# Nanobody variants against the thaumatin-like protein calA

The target was the secreted thaumatin-like protein calA from Aspergillaceae.

Target sequence: MLFNKIISLAATLATASALPFAPAPRSISGGVTLINNLSQDLYLWSVSGTASPMVTLPAGQSYQETWQINPTGGGISIKIGCSEDGSDVLQYEYTKVGDLLFWDMSSIDLSSGSPLVAAGFDVSIDDSSCDTVTCAPGDVNCSESYQYPDDHNTRACSSSAAYTLTLGTAN

Starting nanobody (VHH), numbered sequentially rather than by an antibody scheme: EVQLVESGGGLVQPGRSLTLSCAASGFISYIDIVGWYRQAPGKQRELVAAIGDGVAYYADSVKGRFTISRDNAKNSIYLQMNSLRPEDTALYYCAALRFHEPGVMYWGQGTQVTVSS

Backbone model:
Amino acid sequence: MLFNKIISLAATLATASALPFAPAPRSISGGVTLINNLSQDLYLWSVSGTASPMVTLPAGQSYQETWQINPTGGGISIKIGCSEDGSDVLQYEYTKVGDLLFWDMSSIDLSSGSPLVAAGFDVSIDDSSCDTVTCAPGDVNCSESYQYPDDHNTRACSSSAAYTLTLGTAN
Amino acid sequence: EVQLVESGGGLVQPGRSLTLSCAASGFISYIDIVGWYRQAPGKQRELVAAIGDGVAYYADSVKGRFTISRDNAKNSIYLQMNSLRPEDTALYYCAALRFHEPGVMYWGQGTQVTVSS
Repeated sequence: MLFNKIISLAATLATASALPFAPAPRSISGGVTLINNLSQDLYLWSVSGTASPMVTLPAGQSYQETWQINPTGGGISIKIGCSEDGSDVLQYEYTKVGDLLFWDMSSIDLSSGSPLVAAGFDVSIDDSSCDTVTCAPGDVNCSESYQYPDDHNTRACSSSAAYTLTLGTAN
Repeated sequence: EVQLVESGGGLVQPGRSLTLSCAASGFISYIDIVGWYRQAPGKQRELVAAIGDGVAYYADSVKGRFTISRDNAKNSIYLQMNSLRPEDTALYYCAALRFHEPGVMYWGQGTQVTVSS
């Protein structure tokens, strides 16, 4: 089936969002898939120094991004919020360096009252040698996600692997 | 603001070793990835090695000869360069980034390494 027919070059903003309800998301090698298992919309910004346009991620839908290289140097942060104002966000942060992806989850800008804390989240990877992240529902101080800037939660694994960030645990 | 100052460069003969050091202003523990780049005359700057929280990347041309490390207690980053070759001649830069500052790289001024007989 040609899912691209509906998108139709629907501008750059539509390539990753606003798709009709689709079959279960497929993983993408050399990228990350964000799955919204909450019962509400989420809002995303892929930030490379300047924020991309906001993407709405409806309940039950997914968003995919292949690894981007920041032309000014530094890393990329996918910010995920429960409101359109972008002030209370969970972050998936990554920097691709050759065949490695340095990555982490960060809760530094995420309030303890966020629906994302209540729902929990995890990162799984199709390479079993890679470290993963699991933050249980309701864990306001998950040690596997940055709570403070000087935490040591940066991970590294193959940049060819398929990463999946599940927002709201599968259960 | 992070400032980085390299030291340890110099003139050495092929086959010898050097250790480059990079002193960071501010707390290096707030830095997520540190690395060493080099720029040979007439060439583009290239990444030599990078390290996050224990896992290191090395360019193919230096694997097995160079080792990057960081010592958060001393606010320092190191590049141990063994079995140096004339093609390692370059201006070596310390670099750093923090994930919460997307698109920002901090750079040192560079230290010259010259490998010649």

All structures and binding outcomes described here were predicted by a model, and none was measured.

## 1. p.Tyr30Arg

With p.Tyr30Arg in CDR1, the nanobody ranked about level with the starting design. Tyr30 had rested against target loop residues Pro149 and Asp150, whereas arginine kept only the contact with Asp150. Placing a positive charge beside that carboxylate produced no modelled salt bridge and no evident benefit. The starting sequence remained the working design.

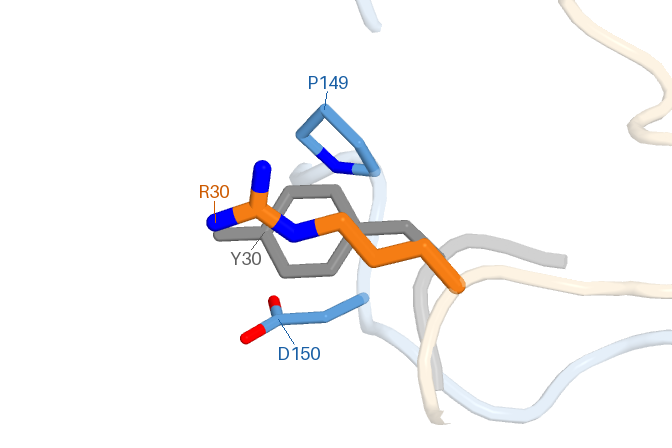
Binder replacement p.Tyr30Arg, with the old side chain in gray, the new one in orange, and target Pro149 and Asp150 in blue. The close-ups each come from a single predicted structure, whose polar contacts are dashed; the discussion ignores those that don't recur across predictions.

## 2. p.Tyr30Phe, p.Val55Leu, p.Leu97Gly

Combining p.Tyr30Phe in CDR1, p.Val55Leu in CDR2 and p.Leu97Gly in CDR3 gave a poorer predicted binder. Phe30 preserved the tyrosine's contacts, and Leu55 reached target Leu100 as well as Ala156. Gly97, lacking a side chain, gave up the leucine's contact with target Gly74. That loss was a plausible cause, although no replacement was tested separately. None was kept.

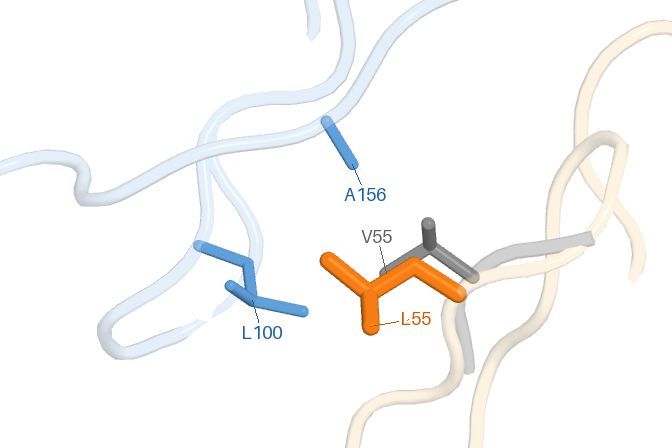
Binder replacement p.Val55Leu beside target Leu100 and Ala156.

## 3. p.Asp32Asn

Computed binding went up with p.Asp32Asn in CDR1. The aspartate had hydrogen-bonded only to target Tyr146, while asparagine also bonded to target Asp104 and Thr154. An amide can donate hydrogen bonds and carries no charge, which probably made it a better neighbour for the acidic Asp104. Nearby, binder Asp53 gained bonds to the target backbone at Asn153 and Thr154. This variant became the working design.

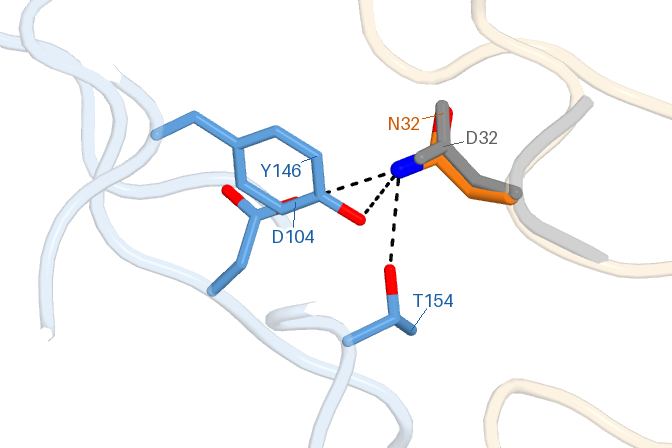
Binder replacement p.Asp32Asn with target Asp104, Tyr146 and Thr154.

## 4. p.Gly52Trp

The CDR2 replacement p.Gly52Trp ranked far lower than the working design. Glycine had only grazed target Phe102, and tryptophan lay against both Phe102 and Ala156. However, binder Asn32 lost its hydrogen bonds to target Asp104 and Thr154, and binder Asp53 lost its bond to target Asn153. The bulky ring seemed to displace this polar network, and new bonds from the CDR3 backbone to target Glu93 did not compensate. Gly52 stayed.

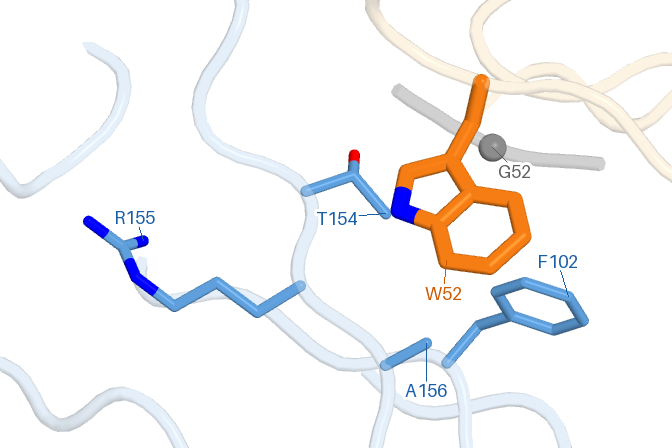
Binder replacement p.Gly52Trp near target Phe102, Thr154, Arg155 and Ala156.

## 5. p.Tyr30Trp

Introducing p.Tyr30Trp left computed binding essentially unchanged. Tryptophan maintained the tyrosine's contact with target Pro149, added a backbone hydrogen bond to it, and extended to target Ile108. Elsewhere, binder Tyr57 lost touch with target Gly98. A broader contact at position 30 thus brought no net advantage, and tyrosine was retained.

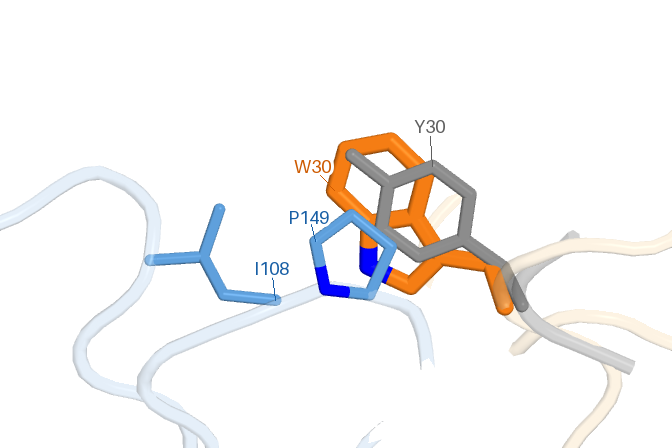
Binder replacement p.Tyr30Trp alongside target Ile108 and Pro149.

## 6. p.Tyr30Arg, p.Asn32Asp, p.Val55Arg

Together, p.Tyr30Arg, p.Asn32Asp and p.Val55Arg made a much poorer predicted binder. Arg30 touched target Asp150 instead of Pro149. Arg55 kept the valine's contact with target Ala156, bonded to its backbone and reached Cys157. Asp32 still bonded to target Tyr146 and Thr154, but now held a negative charge close to Asp104. Repulsion there would agree with step 3, though the arginines may have contributed. The set was dropped.

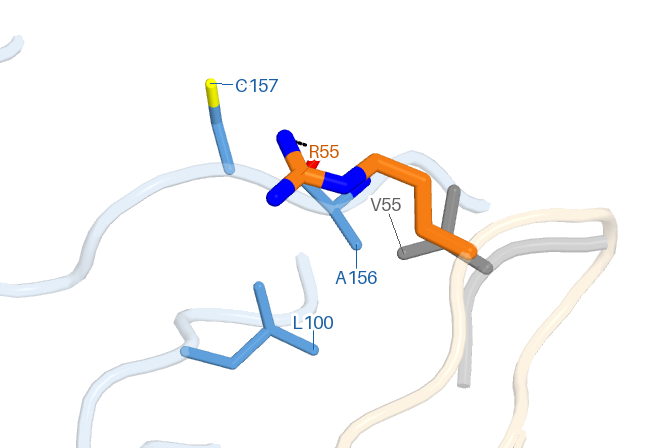
Binder replacement p.Val55Arg with target Leu100, Ala156 and Cys157.

## 7. p.Gly52Tyr, p.Asp53Thr, p.Tyr57His

With p.Gly52Tyr, p.Asp53Thr and p.Tyr57His, all in CDR2, computed binding went down sharply. Previously, Asp53 had bonded to the target loop from His152 to Thr154, and Tyr57 had covered target Val97, Gly98 and Phe102. The variant could not be placed reliably on calA, so its contacts offered no explanation. Crowding at position 52, as suspected in step 4, was one possibility. The working design stood.

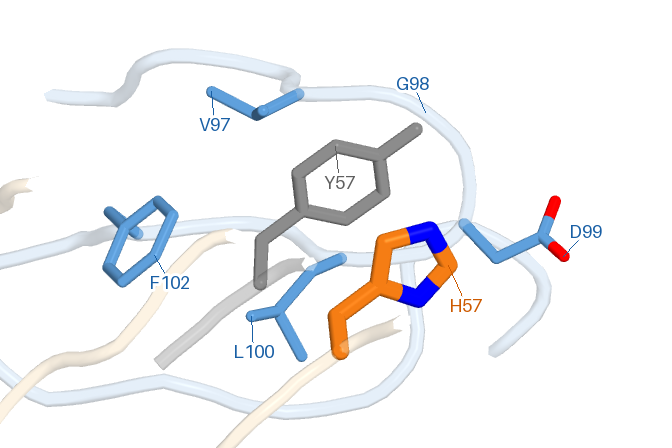
Binder replacement p.Tyr57His with target Val97, Gly98, Asp99, Leu100 and Phe102.

## 8. p.Phe99Leu

The variant carrying p.Phe99Leu in CDR3 ranked higher. Phenylalanine had spanned target Glu93, Tyr94 and Thr95 as well as Phe102, Trp103 and Asp104. Leucine kept only the stretch from Glu93 to Thr95, so added contact could not explain the gain. A smaller, branched side chain may have fitted more easily against these strands. Leu99 joined Asn32 in the working design.

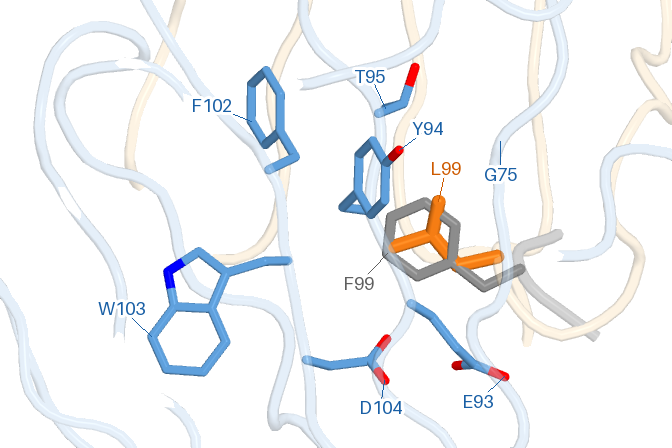
Binder replacement p.Phe99Leu with target Glu93 to Thr95 and Phe102 to Asp104.

## 9. p.His100Asn

After p.His100Asn in CDR3, computed binding went down. Histidine had made only glancing contact with target Gln91, Glu93 and Asp109, and the shorter asparagine merely brushed Glu93. Such faint contacts explained little, although reach toward this acidic patch may have mattered. The replacement was discarded.

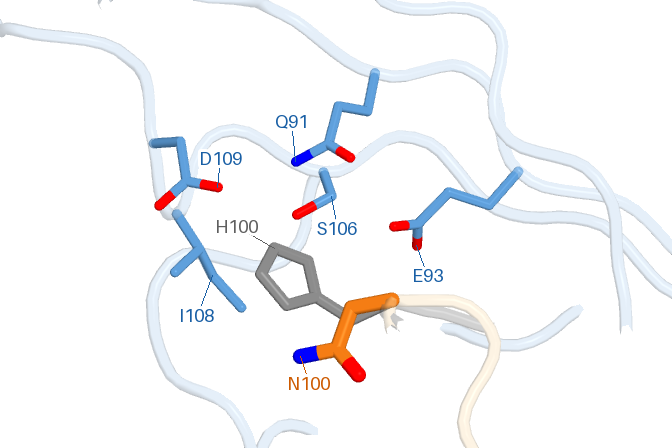
Binder replacement p.His100Asn near target Gln91, Glu93, Ile108 and Asp109.

## 10. p.Asp53Asn

The CDR2 replacement p.Asp53Asn yielded a comparable predicted binder. Aspartate had hydrogen-bonded to target His152 and to the backbone of Asn153 and Thr154, whereas asparagine retained only the Thr154 bond. Binder framework residue Leu47 also drew away from target Val97. Neither the charge nor the fuller bonding at position 53 appeared essential. The working design kept Asp53.

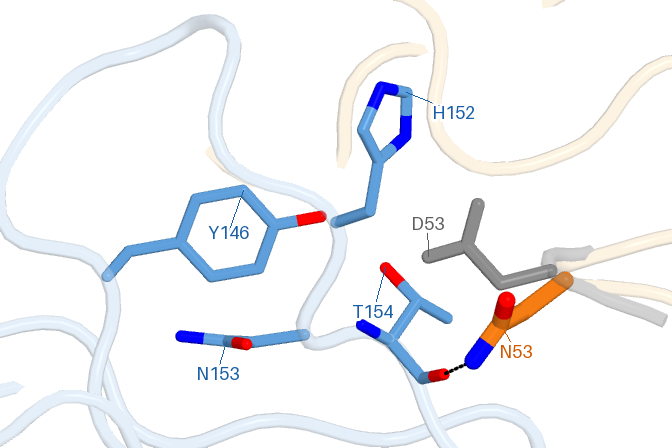
Binder replacement p.Asp53Asn beside target Tyr146, His152, Asn153 and Thr154.

## 11. p.Tyr30Trp, p.His100Arg, p.Pro102Ser

A variant with p.Tyr30Trp, p.His100Arg and p.Pro102Ser ranked lower. Trp30 matched the tyrosine's contacts, and Arg100 settled against target Glu93, Ile108 and Pro149. In CDR3, Pro102 had nestled against target Val47, Ser48, Ile76 and Ser77, but serine only skimmed that area. The backbone of binder Gly103 lost its bonds to target Thr72 and Gly75, and binder Asn32 lost its bond to target Tyr146. Removing the rigid proline may have loosened CDR3, though its effect was not isolated. Nothing was carried forward.

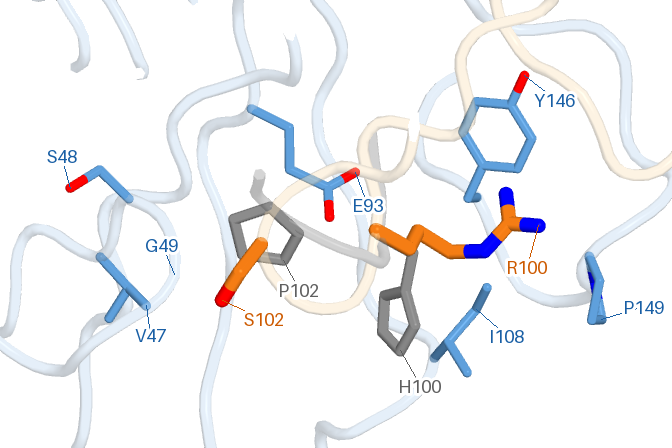
Binder replacements p.Pro102Ser and p.His100Arg with target residues including Val47, Ser48, Glu93, Ile108 and Pro149.

## 12. p.Tyr57Leu

Making p.Tyr57Leu in CDR2 produced a poorer predicted binder. Tyrosine had lain over target Val97 and Gly98, while leucine met Val97 and Leu100. Binder Met105 lost contact with target Gly74, although binder Asp53 gained hydrogen bonds. A flat aromatic ring probably covered this strand and its adjoining loop better than a branched chain did. Tyr57 was retained.

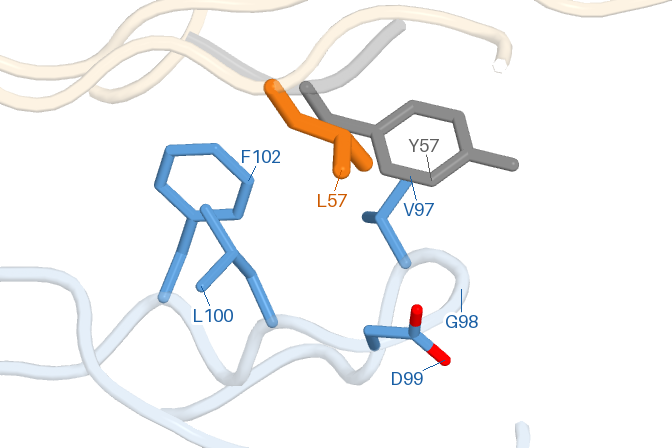
Binder replacement p.Tyr57Leu with target Val97 to Leu100 and Phe102.

## 13. p.Leu99Arg

The design ranked lower with p.Leu99Arg. In place of leucine's packing along target Glu93 to Thr95, arginine touched Glu93, hydrogen-bonded to Thr95 and formed a salt bridge with Asp104. Meanwhile, binder Asn32 lost its bonds to target Tyr146 and Thr154. The long, charged side chain may have disturbed more than its salt bridge repaid, and Leu99 stayed.

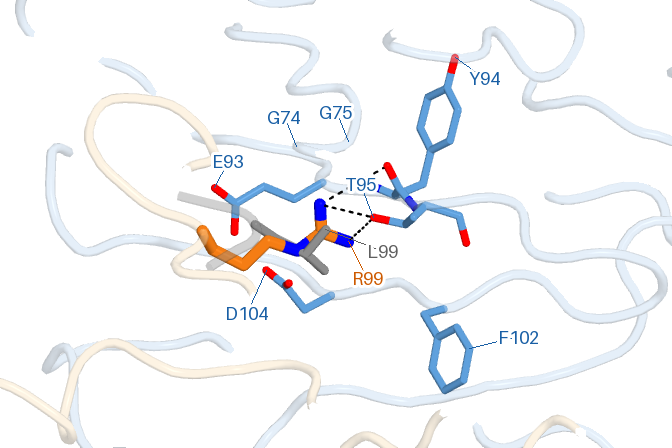
Binder replacement p.Leu99Arg near target Glu93, Tyr94, Thr95, Phe102 and Asp104.

## 14. p.Asp53Tyr, p.His100Arg, p.Gly103Ser

The combination of p.Asp53Tyr, p.His100Arg and p.Gly103Ser was a better predicted binder. Tyr53 leaned on target His152 without the aspartate's hydrogen bonds. Where histidine had hardly made contact, Arg100 lay along target Ile108 and formed a salt bridge with Asp109. Ser103 in CDR3 sat against target Gly74 and Gly75 and bonded to the Gly75 backbone, replacing the glycine's backbone bonds. Binder Glu101 also gained contact with target Val47 and Lys79, while binder Pro102 left Val47.

Charge pairing was an attractive explanation, but arginine at position 100 had also featured in the lower-ranked step 11, and no single replacement could be credited. All three entered the working design.

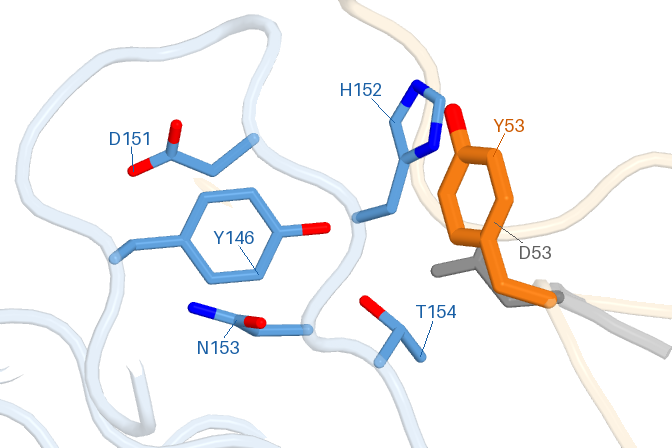
Binder replacement p.Asp53Tyr with target Tyr146 and Asp151 to Thr154.

## 15. p.Tyr53Pro

Computed binding went down steeply with p.Tyr53Pro. Proline touched target Asn153 and Thr154 in addition to the tyrosine's partner His152, while binder Leu47 lost target Val97. These contacts did not account for so large a drop. Proline restricts the backbone and lacks an amide hydrogen, so it may have strained the CDR2 loop. Tyr53 was kept.

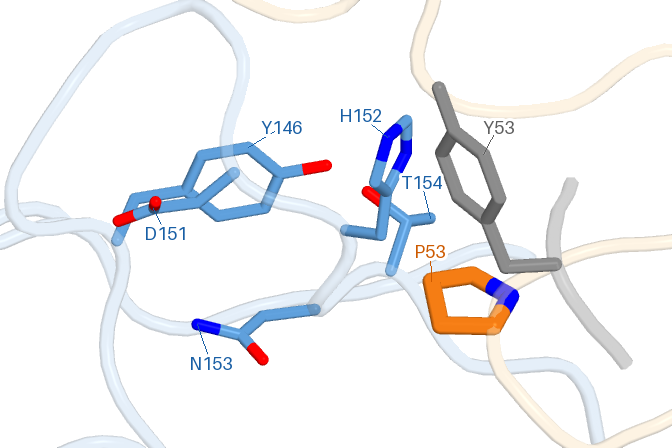
Binder replacement p.Tyr53Pro beside target Tyr146 and Asp151 to Thr154.

## 16. p.Ser29Arg, p.Glu101Val, p.Ser103Tyr

Adding p.Ser29Arg in CDR1 with p.Glu101Val and p.Ser103Tyr in CDR3 sent the design far lower in rank. Ser29 had been at the fringe of target Pro149 to Asp151, Glu101 had formed a salt bridge with target Lys79, and Ser103 had fitted against target Gly74 and Gly75. No dependable arrangement of the new complex emerged. Valine necessarily removed the charge pair, and tyrosine might have crowded the glycine loop, but the cause remained uncertain. All three were set aside.

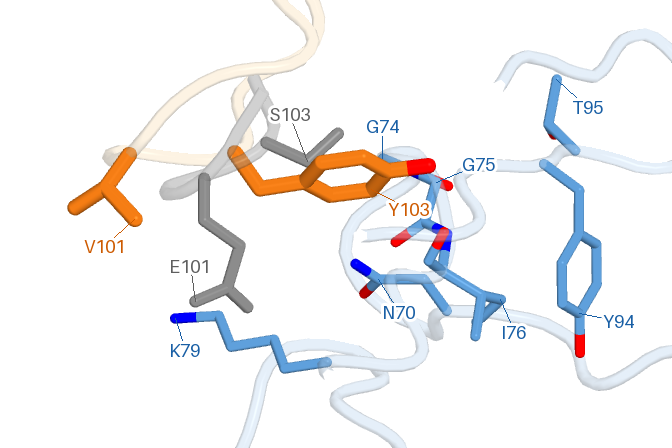
Binder replacements p.Ser103Tyr and p.Glu101Val, overlaid on the earlier design's pose, with target residues including Gly74, Gly75 and Lys79.

## 17. p.Ile33Val, p.Tyr53Asn, p.Met105Gln

Computed binding held roughly steady with p.Ile33Val, p.Tyr53Asn and p.Met105Gln. Val33 in CDR1 still met target Phe102, and Asn53 stayed against target His152 while bonding to its backbone. Gln105 in CDR3 scarcely reached target Gly73, on which methionine had rested. Binder Val55 and Tyr57 regained target Ala156 and Gly98, respectively. The effects may have been small or offsetting, and the working design was unchanged.

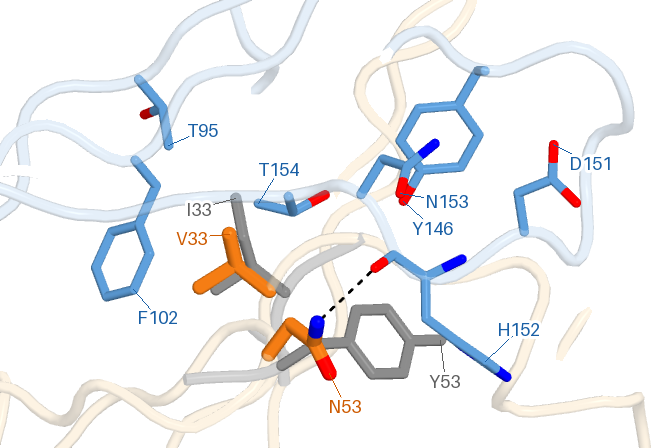
Binder replacements p.Tyr53Asn and p.Ile33Val with target Thr95, Phe102, Tyr146 and Asp151 to Thr154.

## 18. p.Ile33Val, p.Tyr53Gln, p.Tyr57Trp

The variant with p.Ile33Val, p.Tyr53Gln and p.Tyr57Trp ranked about the same as the working design. Val33 again touched target Phe102, and Gln53 reached target Thr154 as well as His152. Trp57 covered target Val97, Gly98 and Leu100 and hydrogen-bonded to Asp99, but lacked the tyrosine's contact with Phe102. Binder Asn32 lost its bond to target Tyr146, and binder Leu47 left target Val97. The result was compatible with an aromatic preference at position 57, but the replacements were not adopted.

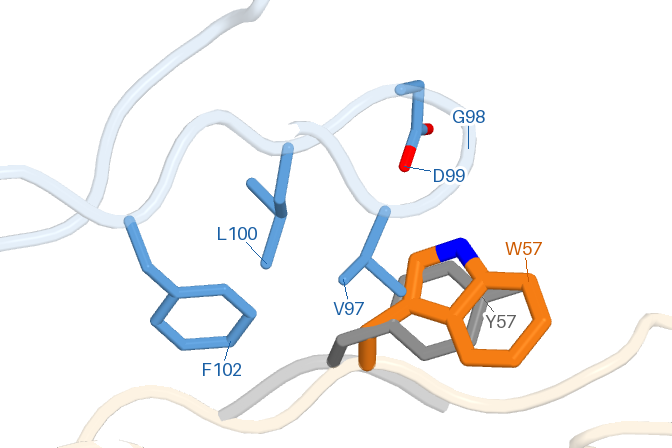
Binder replacement p.Tyr57Trp alongside target Val97 to Leu100 and Phe102.

## The resulting design

The best design overall came from step 14 and ranked far higher than the start. It carried p.Asp32Asn, p.Asp53Tyr, p.Phe99Leu, p.His100Arg and p.Gly103Ser, and its interface was predicted with confidence.

Final sequence: EVQLVESGGGLVQPGRSLTLSCAASGFISYINIVGWYRQAPGKQRELVAAIGYGVAYYADSVKGRFTISRDNAKNSIYLQMNSLRPEDTALYYCAALRLREPSVMYWGQGTQVTVSS

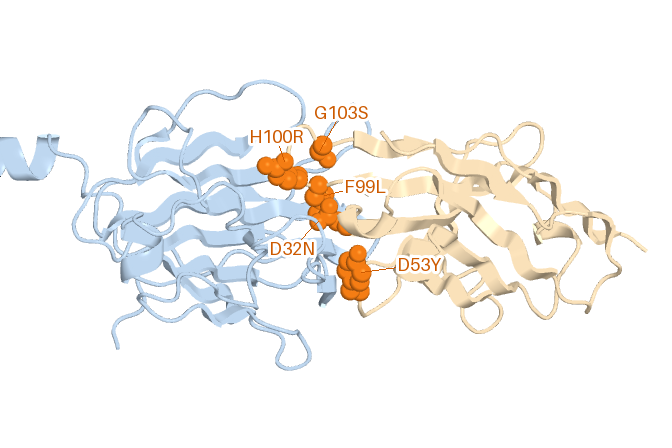
The whole final complex, with calA in pale blue, the nanobody in pale orange, and side chains differing from the start as orange spheres.

## What the predictions favored against calA

The clearest preferences came from single replacements. At binder position 32, the predictions favored a neutral amide that could bond to target Asp104, Tyr146 and Thr154. At position 99, leucine suited the strand bearing target Glu93 and Thr95 better than phenylalanine or arginine did. At position 57, tyrosine outranked leucine over target Val97, and tryptophan was tolerated in combination. Binder Ile33, Leu47 and Ala50 completed the nonpolar cover of target Val97 and Phe102.

Evidence for the rest of CDR3 came mostly from grouped replacements. The best model paired binder Arg100 with target Asp109 and binder Glu101 with target Lys79. It also set binder Leu97, the small Ser103 and Met105 along the target loop from Gly73 to Gly75. Binder positions 30 and 53 were more permissive, accepting aromatic and polar side chains.

The predictions disfavored a negative charge at binder position 32, bulk in place of Gly52, proline at 53 and asparagine at 100. New contacts tended not to pay when the Asn32 hydrogen bonds were lost alongside them.